# Minibinder design against Dolichospermum Cmr5

Target, the CRISPR type III-B/RAMP module-associated protein Cmr5: MTFDPRTIATPTYDALNNLRNLHRQDDTRLKQQKSQAVELYTYLSTWGIMRLKAEEMALPDGMMGKRQVVQKFFECLQTISETQNLSGQQGLTTLKNLNTDEYLGITGLGLALAQEFSFWATAIYAGIEGE

Starting 80-residue minibinder: HLTRRERWARREAEILRGQLRFLRRRLARAKKGDSALSPEEVEELIEAIYRRSEDAIRRRFPPDEERERALRELREIYLQ

Here is the predicted structure of the unmutated complex.
Amino acid sequence: MTFDPRTIATPTYDALNNLRNLHRQDDTRLKQQKSQAVELYTYLSTWGIMRLKAEEMALPDGMMGKRQVVQKFFECLQTISETQNLSGQQGLTTLKNLNTDEYLGITGLGLALAQEFSFWATAIYAGIEGE
Amino acid sequence: HLTRRERWARREAEILRGQLRFLRRRLARAKKGDSALSPEEVEELIEAIYRRSEDAIRRRFPPDEERERALRELREIYLQ
Repeated sequence: MTFDPRTIATPTYDALNNLRNLHRQDDTRLKQQKSQAVELYTYLSTWGIMRLKAEEMALPDGMMGKRQVVQKFFECLQTISETQNLSGQQGLTTLKNLNTDEYLGITGLGLALAQEFSFWATAIYAGIEGE
Repeated sequence: HLTRRERWARREAEILRGQLRFLRRRLARAKKGDSALSPEEVEELIEAIYRRSEDAIRRRFPPDEERERALRELREIYLQ
């Protein structure tokens, strides 16, 4: 079978497109979504996956657009890594309890997924000024 | 005496080894039908992780012999 790169790209495109469609064109939450998605790879590669999960839990309702992106990222990551209880409130505990190979593998998938999020955000949020 | 870049590259290689141990176990499960992902989809994830590691080396090193040694090590890990 020839390599098909869409295993990560299609879920990422669908995820961001669905988030964009939650809000009207002029909603500030779209600016927040763009800002978070564009920065996602850099954040993850700098601070690590546990800090990104903690950020999801710490973002206030005034930053709902940013929280939406991080939450969707972990939903996608849970699916492609087949790691139970990664999305949602138990995610930090799940990450804390991973063995070394699991942590490294899930982090690697997270970095690949975040690259796709950052790449597709430019197209999906075209015309939206990020924050 | 390893340079700062050489220590970093050695660490990246060890990280990739662990990442691929994880994904190769997942590939084996997918081949048995014990996964929601097909074996082809897991192979795509393996390729994506390898390419990210390769890109990280290319961004960190100029096109020199040190970079080529680091890339060769990653390729050896990937072909295991």

The site comprised the target's N-terminal residues (Phe3, Asp4, Thr7, Ile8), its Ile80–Glu82 stretch and its helical Asp101–Ala112 surface. The binder approached with two helices and their connecting loop. All structures and binding outcomes here came from computation rather than experiment.

Each candidate was compared with the reference, the best design up to that point. Below, target residues are labelled as such, and all others belong to the binder.

## 1. G18I/F22N/L37I

According to the prediction, G18I/F22N/L37I bound far worse than the starting design, and no reliable complex emerged. In helix 1, Phe22 had covered target Asp101, Glu102, Gly105 and Ile106, while Gly18 only grazed the target. Leu37, in the loop, had rested on target Ile80. Replacing the aromatic ring with a small amide was a plausible cause, though not an isolated one.

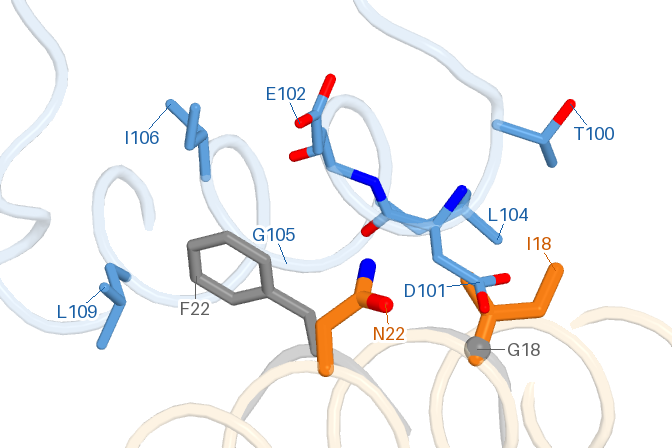
F22N and G18I overlaid on the reference pose near target Asp101, Leu104 and Ile106, with old side chains gray, new ones orange and target residues blue. These views use one predicted model apiece and draw its polar contacts as dashes; the discussion ignores those that don't recur across predictions.

## 2. Q19H

The predicted outcome of Q19H was a large loss, with no trustworthy pose. Gln19, in helix 1, had hydrogen-bonded to the backbone of target Leu104 and lain against that residue and target Gly105. Histidine's rigid ring probably could not reproduce the flexible amide's fit.

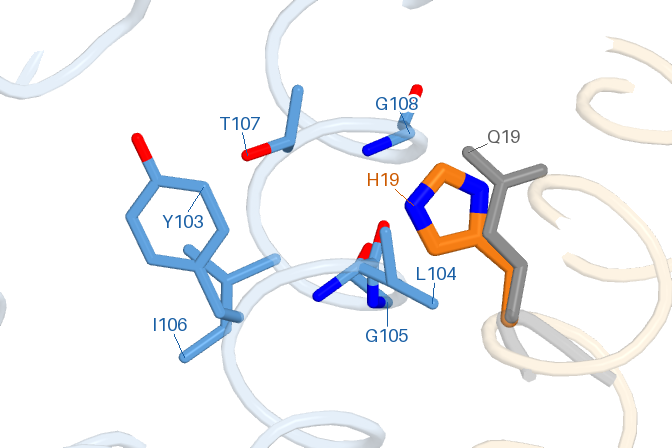
Q19H overlaid on the reference pose near target Leu104 and Gly105.

## 3. L37P/E44M/I49K

L37P/E44M/I49K was expected to render the binder far less potent, and its placement was uncertain. Proline constrained the loop, methionine could not replace the hydrogen bonds from Glu44 in helix 2 to target Thr7, and lysine brought charge where Ile49 had met target Gly108 and Leu109. Any of these could have contributed.

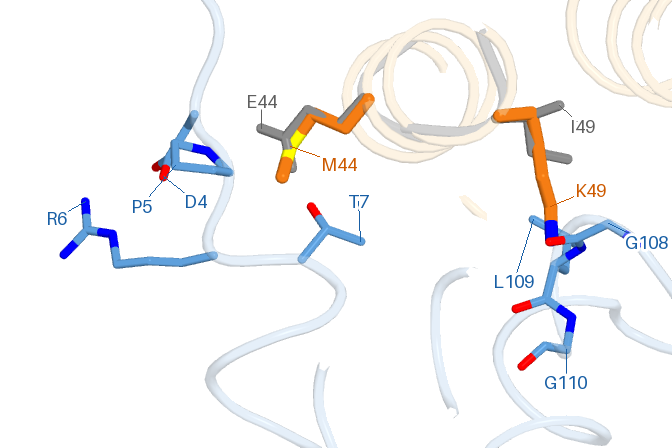
E44M and I49K overlaid on the reference pose near target Thr7 and Leu109.

## 4. R52Q

In the prediction, R52Q bound better and became the reference. Arg52, in helix 2, had leaned on target Leu111, whereas Gln52 hydrogen-bonded to the backbone of target Gly108. The shorter, neutral amide appeared to suit this largely nonpolar patch with an accessible backbone.

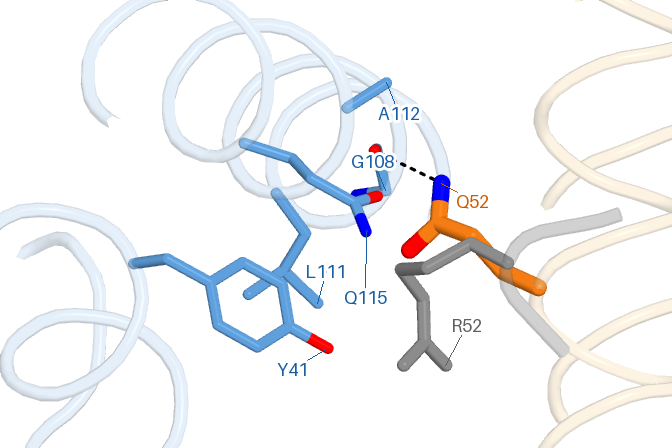
R52Q beside target Gly108 and Leu111.

## 5. R51E

The computed outcome of R51E was essentially no change, so it was not kept. Arg51 had only brushed target Phe3, and Glu51 skimmed target Met1 through Phe3. Glu44 shifted from the like-charged target Asp4 toward target Pro5. Charge seemed to matter little at this edge of helix 2.

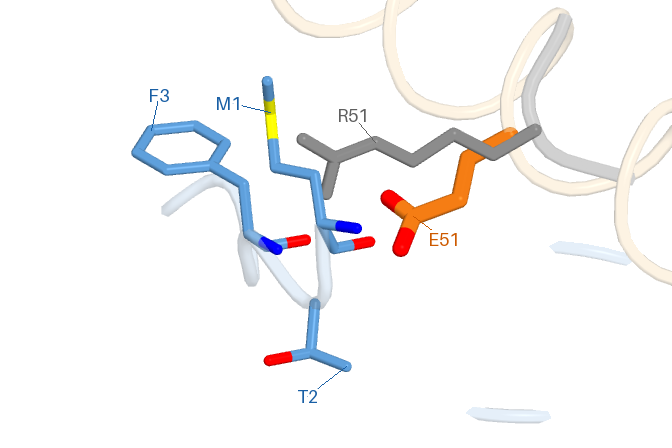
R51E beside target Met1, Thr2 and Phe3.

## 6. I15V/Q19I/F22Y

I15V/Q19I/F22Y was predicted to weaken binding greatly, leaving no dependable pose. Valine shortened a side chain that had reached target Leu104, isoleucine could not make Gln19's hydrogen bond, and tyrosine added a hydroxyl to the ring lying over target Gly105. Together with candidate 2, this suggested a need for glutamine at position 19.

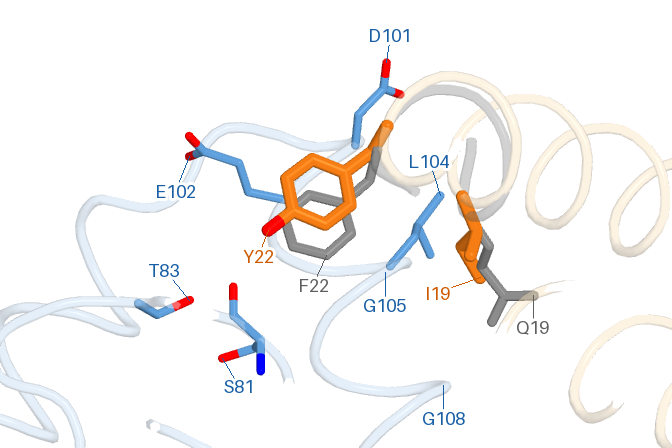
F22Y and Q19I overlaid on the reference pose near target Glu102, Leu104 and Gly105.

## 7. G18M/R25N/Q52M

According to the model, G18M/R25N/Q52M bound about as well as the reference, which stayed. Met18 reached target Thr100, Asp101 and Leu104, but Asn25 gave up Arg25's salt bridge to target Asp101. Met52 traded the backbone hydrogen bond for contact with target Leu111 and Ala112. New packing may have offset the lost polar interactions.

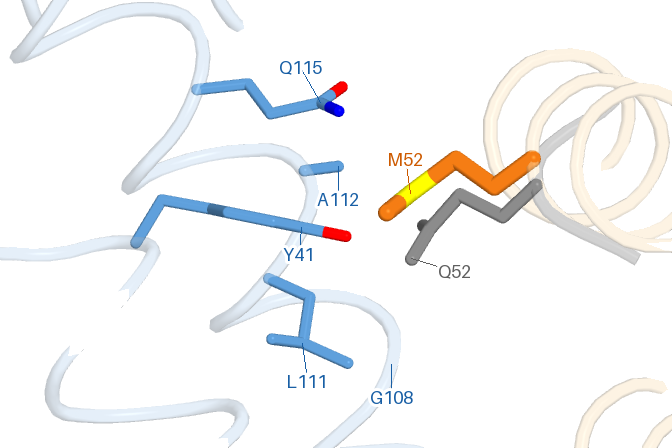
Q52M beside target Gly108, Leu111 and Ala112.

## 8. G18A/R26L/E41Q

The predicted outcome of G18A/R26L/E41Q was an improvement, and all three mutations were carried forward. Ala18, a better helix former than glycine, settled against target Asp101 and Leu104, while Ile15 lost its packing there. Leu26 exchanged a hydrogen bond to the target Ser81 backbone for packing on target Glu82, which gained a salt bridge from Arg29. Gln41 kept the contact with target Thr7. The gain could not be assigned to one mutation.

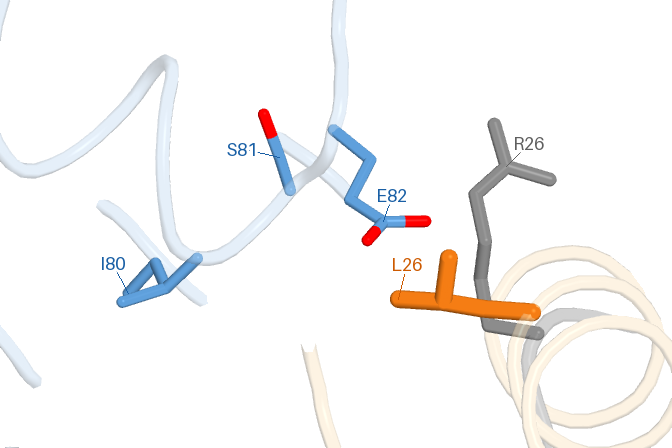
R26L beside target Ile80, Ser81 and Glu82.

## 9. F22P/D34E/E47D

F22P/D34E/E47D was expected to make the binder much less potent, and no convincing complex formed. Proline removed the Phe22 ring and probably distorted helix 1. The other swaps conserved charge, at Asp34 on the fringe of target Glu82 and at Glu47 against target Phe3, making proline the likeliest cause.

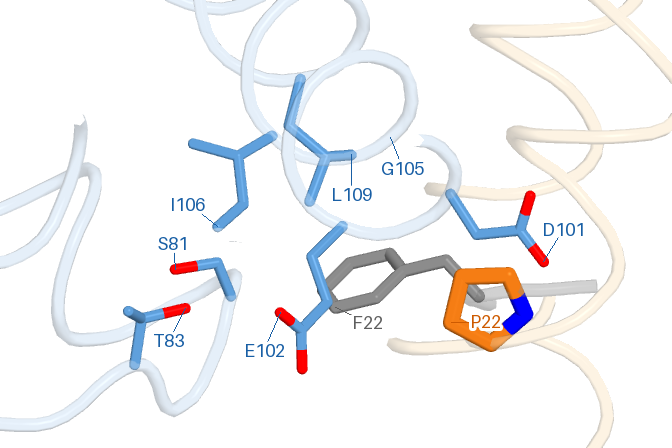
F22P overlaid on the reference pose near target Gly105 and Ile106.

## 10. L23H/E43Q/Q52Y

By the prediction, L23H/E43Q/Q52Y bound far worse, without a reliable pose. Histidine put a polar ring where Leu23 had met target Leu109, and bulky tyrosine replaced the amide bonded to target Gly108. Either seemed more disruptive than neutralizing Glu43, which had scarcely reached target Phe3.

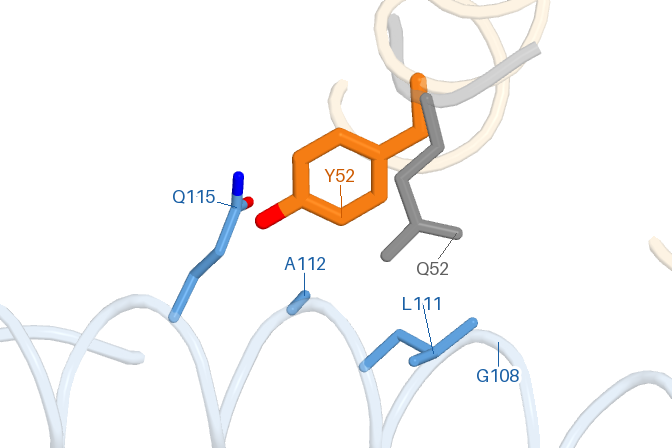
Q52Y overlaid on the reference pose near target Gly108, Leu111 and Ala112.

## 11. A56V

The modelled outcome of A56V was no real change, and it was set aside. Neither side chain at this helix 2 position made lasting contact with the target. Glu47 lost its contact with target Phe3 at no evident cost.

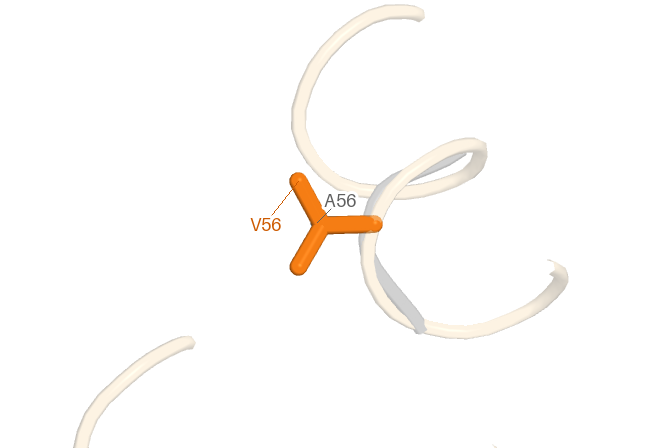
A56V, with no target residue close enough to be drawn.

## 12. A36Q/E44D/A48I

A36Q/E44D/A48I was predicted to render the binder more potent and became the reference. Gln36 preserved the loop's backbone hydrogen bond to target Glu82. The shorter Asp44 still bonded to target Thr7, but switched its backbone partner from that residue to target Asp4 and no longer showed the close approach of like charges. Ile48 packed against target Phe3 and Ile8, where alanine had hardly reached.

Filling that nonpolar gap may have helped, though no mutation was isolated. Relief of repulsion seemed a weaker explanation, since it had also occurred in candidates 5 and 7 without a net gain.

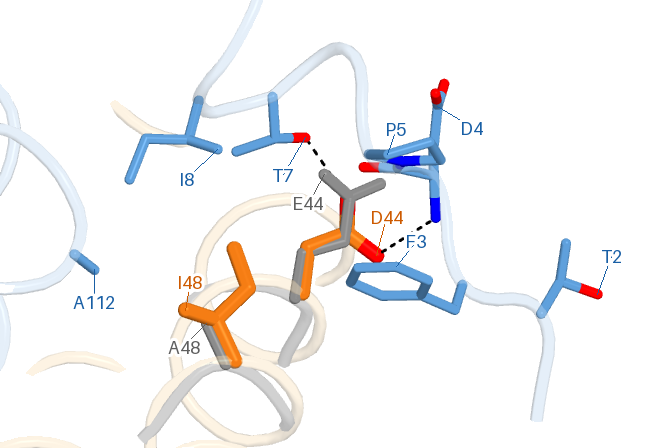
E44D and A48I beside target Phe3, Asp4, Thr7 and Ile8.

## 13. I15W/F22M/Q52H

According to the prediction, I15W/F22M/Q52H bound far worse. Trp15 remained marginal despite its bulk, and Met22 retained much of the ring's footprint but lost target Asp101. His52 left the target Gly108 backbone to touch target Ala112 and hydrogen-bond to target Gln115. These modest shifts did not fully explain so large a drop.

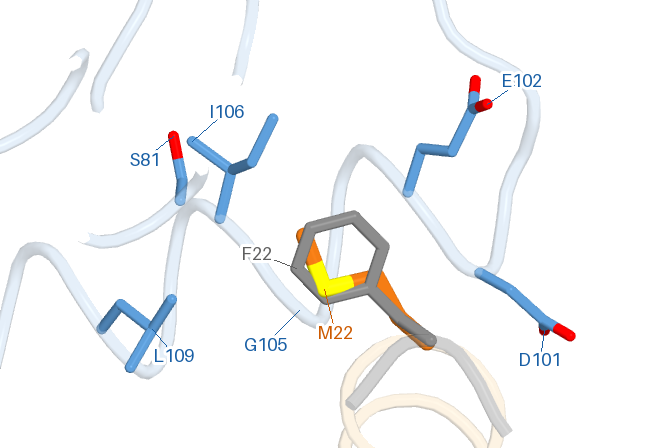
F22M beside target Glu102, Gly105 and Ile106.

## 14. A18H/F22E/I49F

The computed outcome of A18H/F22E/I49F was a severe loss, with the binder's position unresolved. Glu22 brought negative charge to a spot bordered by target Asp101 and Glu102, which probably repelled it. Larger rings also replaced Ala18, against target Leu104, and Ile49, against target Gly108 and Leu109.

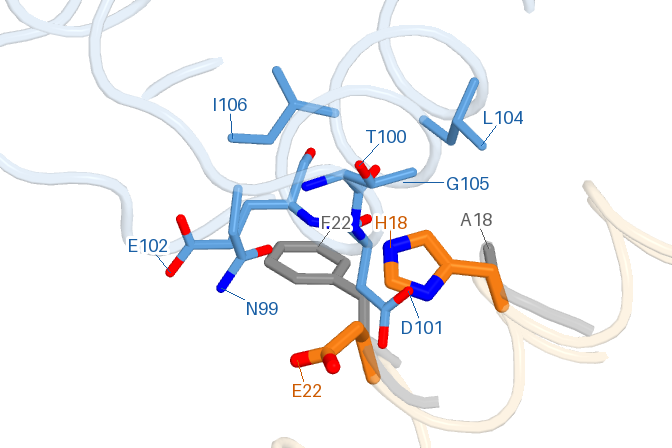
F22E and A18H overlaid on the reference pose near target Asp101, Glu102 and Leu104.

## 15. A18H/E66A/E73M

A18H/E66A/E73M was expected to leave potency about equal and was not adopted. His18 hydrogen-bonded to target Asp101 and lay against target Thr100 and Leu104, while the helix 3 positions stayed off the interface. Histidine therefore seemed tolerable here, pointing to F22E or I49F as the problem in candidate 14.

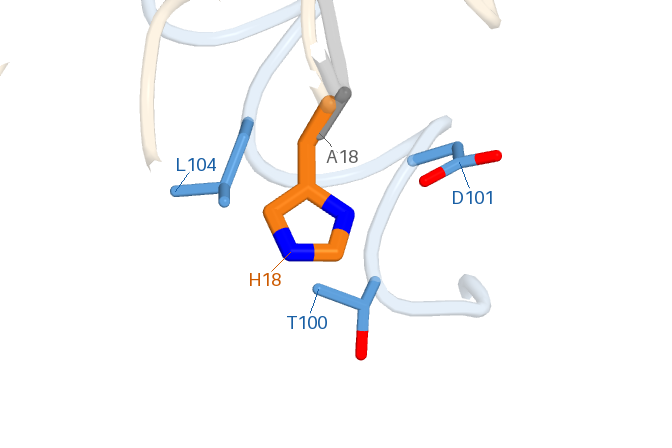
A18H beside target Thr100, Asp101 and Leu104.

## 16. I48V

In the model, I48V bound much like the reference, so isoleucine stayed. Val48 still met target Phe3 and Ile8, suggesting that either branched hydrophobic side chain could fill the space.

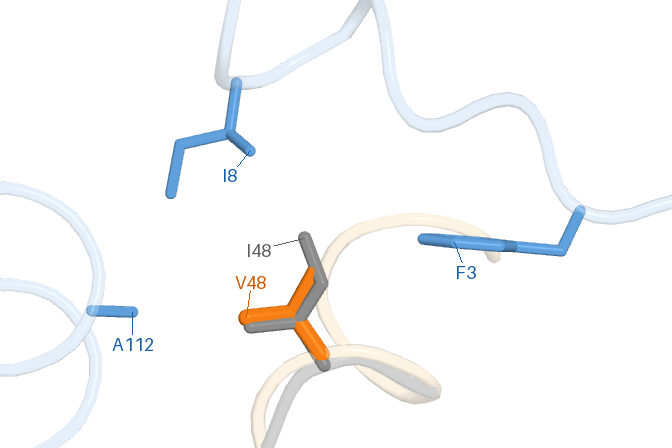
I48V beside target Phe3 and Ile8.

## 17. F22L/L45R/Y78R

The predicted outcome of F22L/L45R/Y78R was a large loss. Leu22 contacted target Gly105, Ile106 and Leu109 but no longer target Asp101 or Glu102, and Gln19 moved its hydrogen bond from target Leu104 to target Gly108. Arg45 bonded to target Thr7 and the target Ile80 backbone but abandoned Leu45's contact with target Leu109. Position 78 stayed clear of the target. The new bonds apparently could not compensate for disturbed packing.

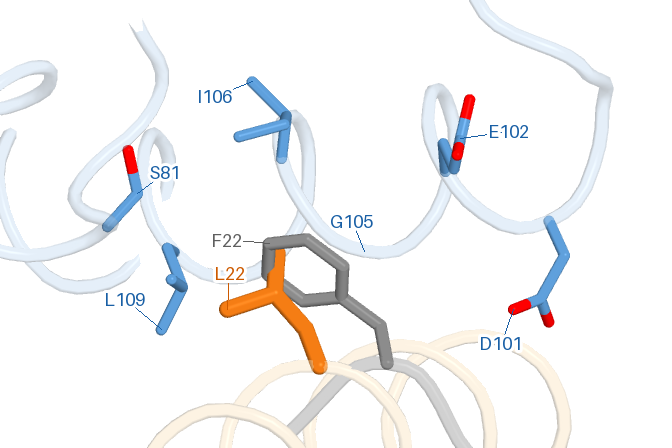
F22L beside target Gly105, Ile106 and Leu109.

## Final design and target preferences

Candidate 12 was the best overall, carrying G18A/R26L/A36Q/E41Q/E44D/A48I/R52Q. It had a confidently modelled interface and was predicted to bind far better than the start.

Final sequence: HLTRRERWARREAEILRAQLRFLRRLLARAKKGDSQLSPEQVEDLIEIIYRQSEDAIRRRFPPDEERERALRELREIYLQ

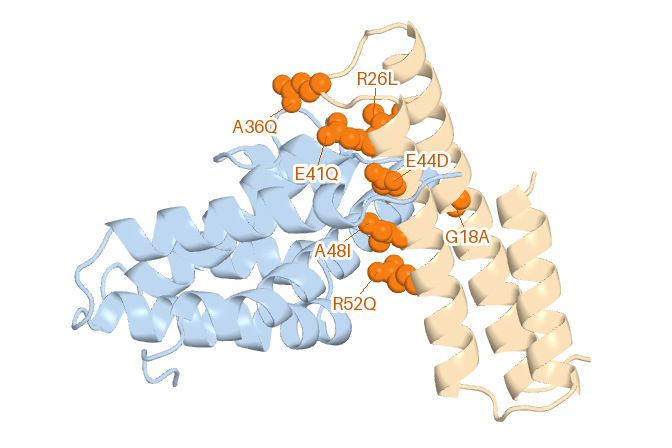
The final complex, with the target pale blue, the binder pale orange and side chains that differ from the start as orange spheres.

On helix 1, the predictions favored Gln19 against the target Leu104 backbone and Phe22 over target Gly105 and Ile106. Every candidate altering either fared far worse, although Phe22 was never changed alone. Arg21 and Arg25 complemented target Asp101, while loop residues 35 and 36 hydrogen-bonded to target Glu82.

The favored designs kept aliphatic Leu23, Leu45 and Ile49 around target Leu109, with isoleucine or valine at 48 against target Phe3 and Ile8. They paired Asp44 with target Thr7 and Asp4, and Gln52 with the target Gly108 backbone, the only improvement traced to a single mutation.

Positions 18, 51 and 56 appeared permissive. The predictions argued against histidine at 19 and, on the evidence of combined mutations, against replacing Phe22, putting rings at 52, or placing polar or charged side chains on target Leu109.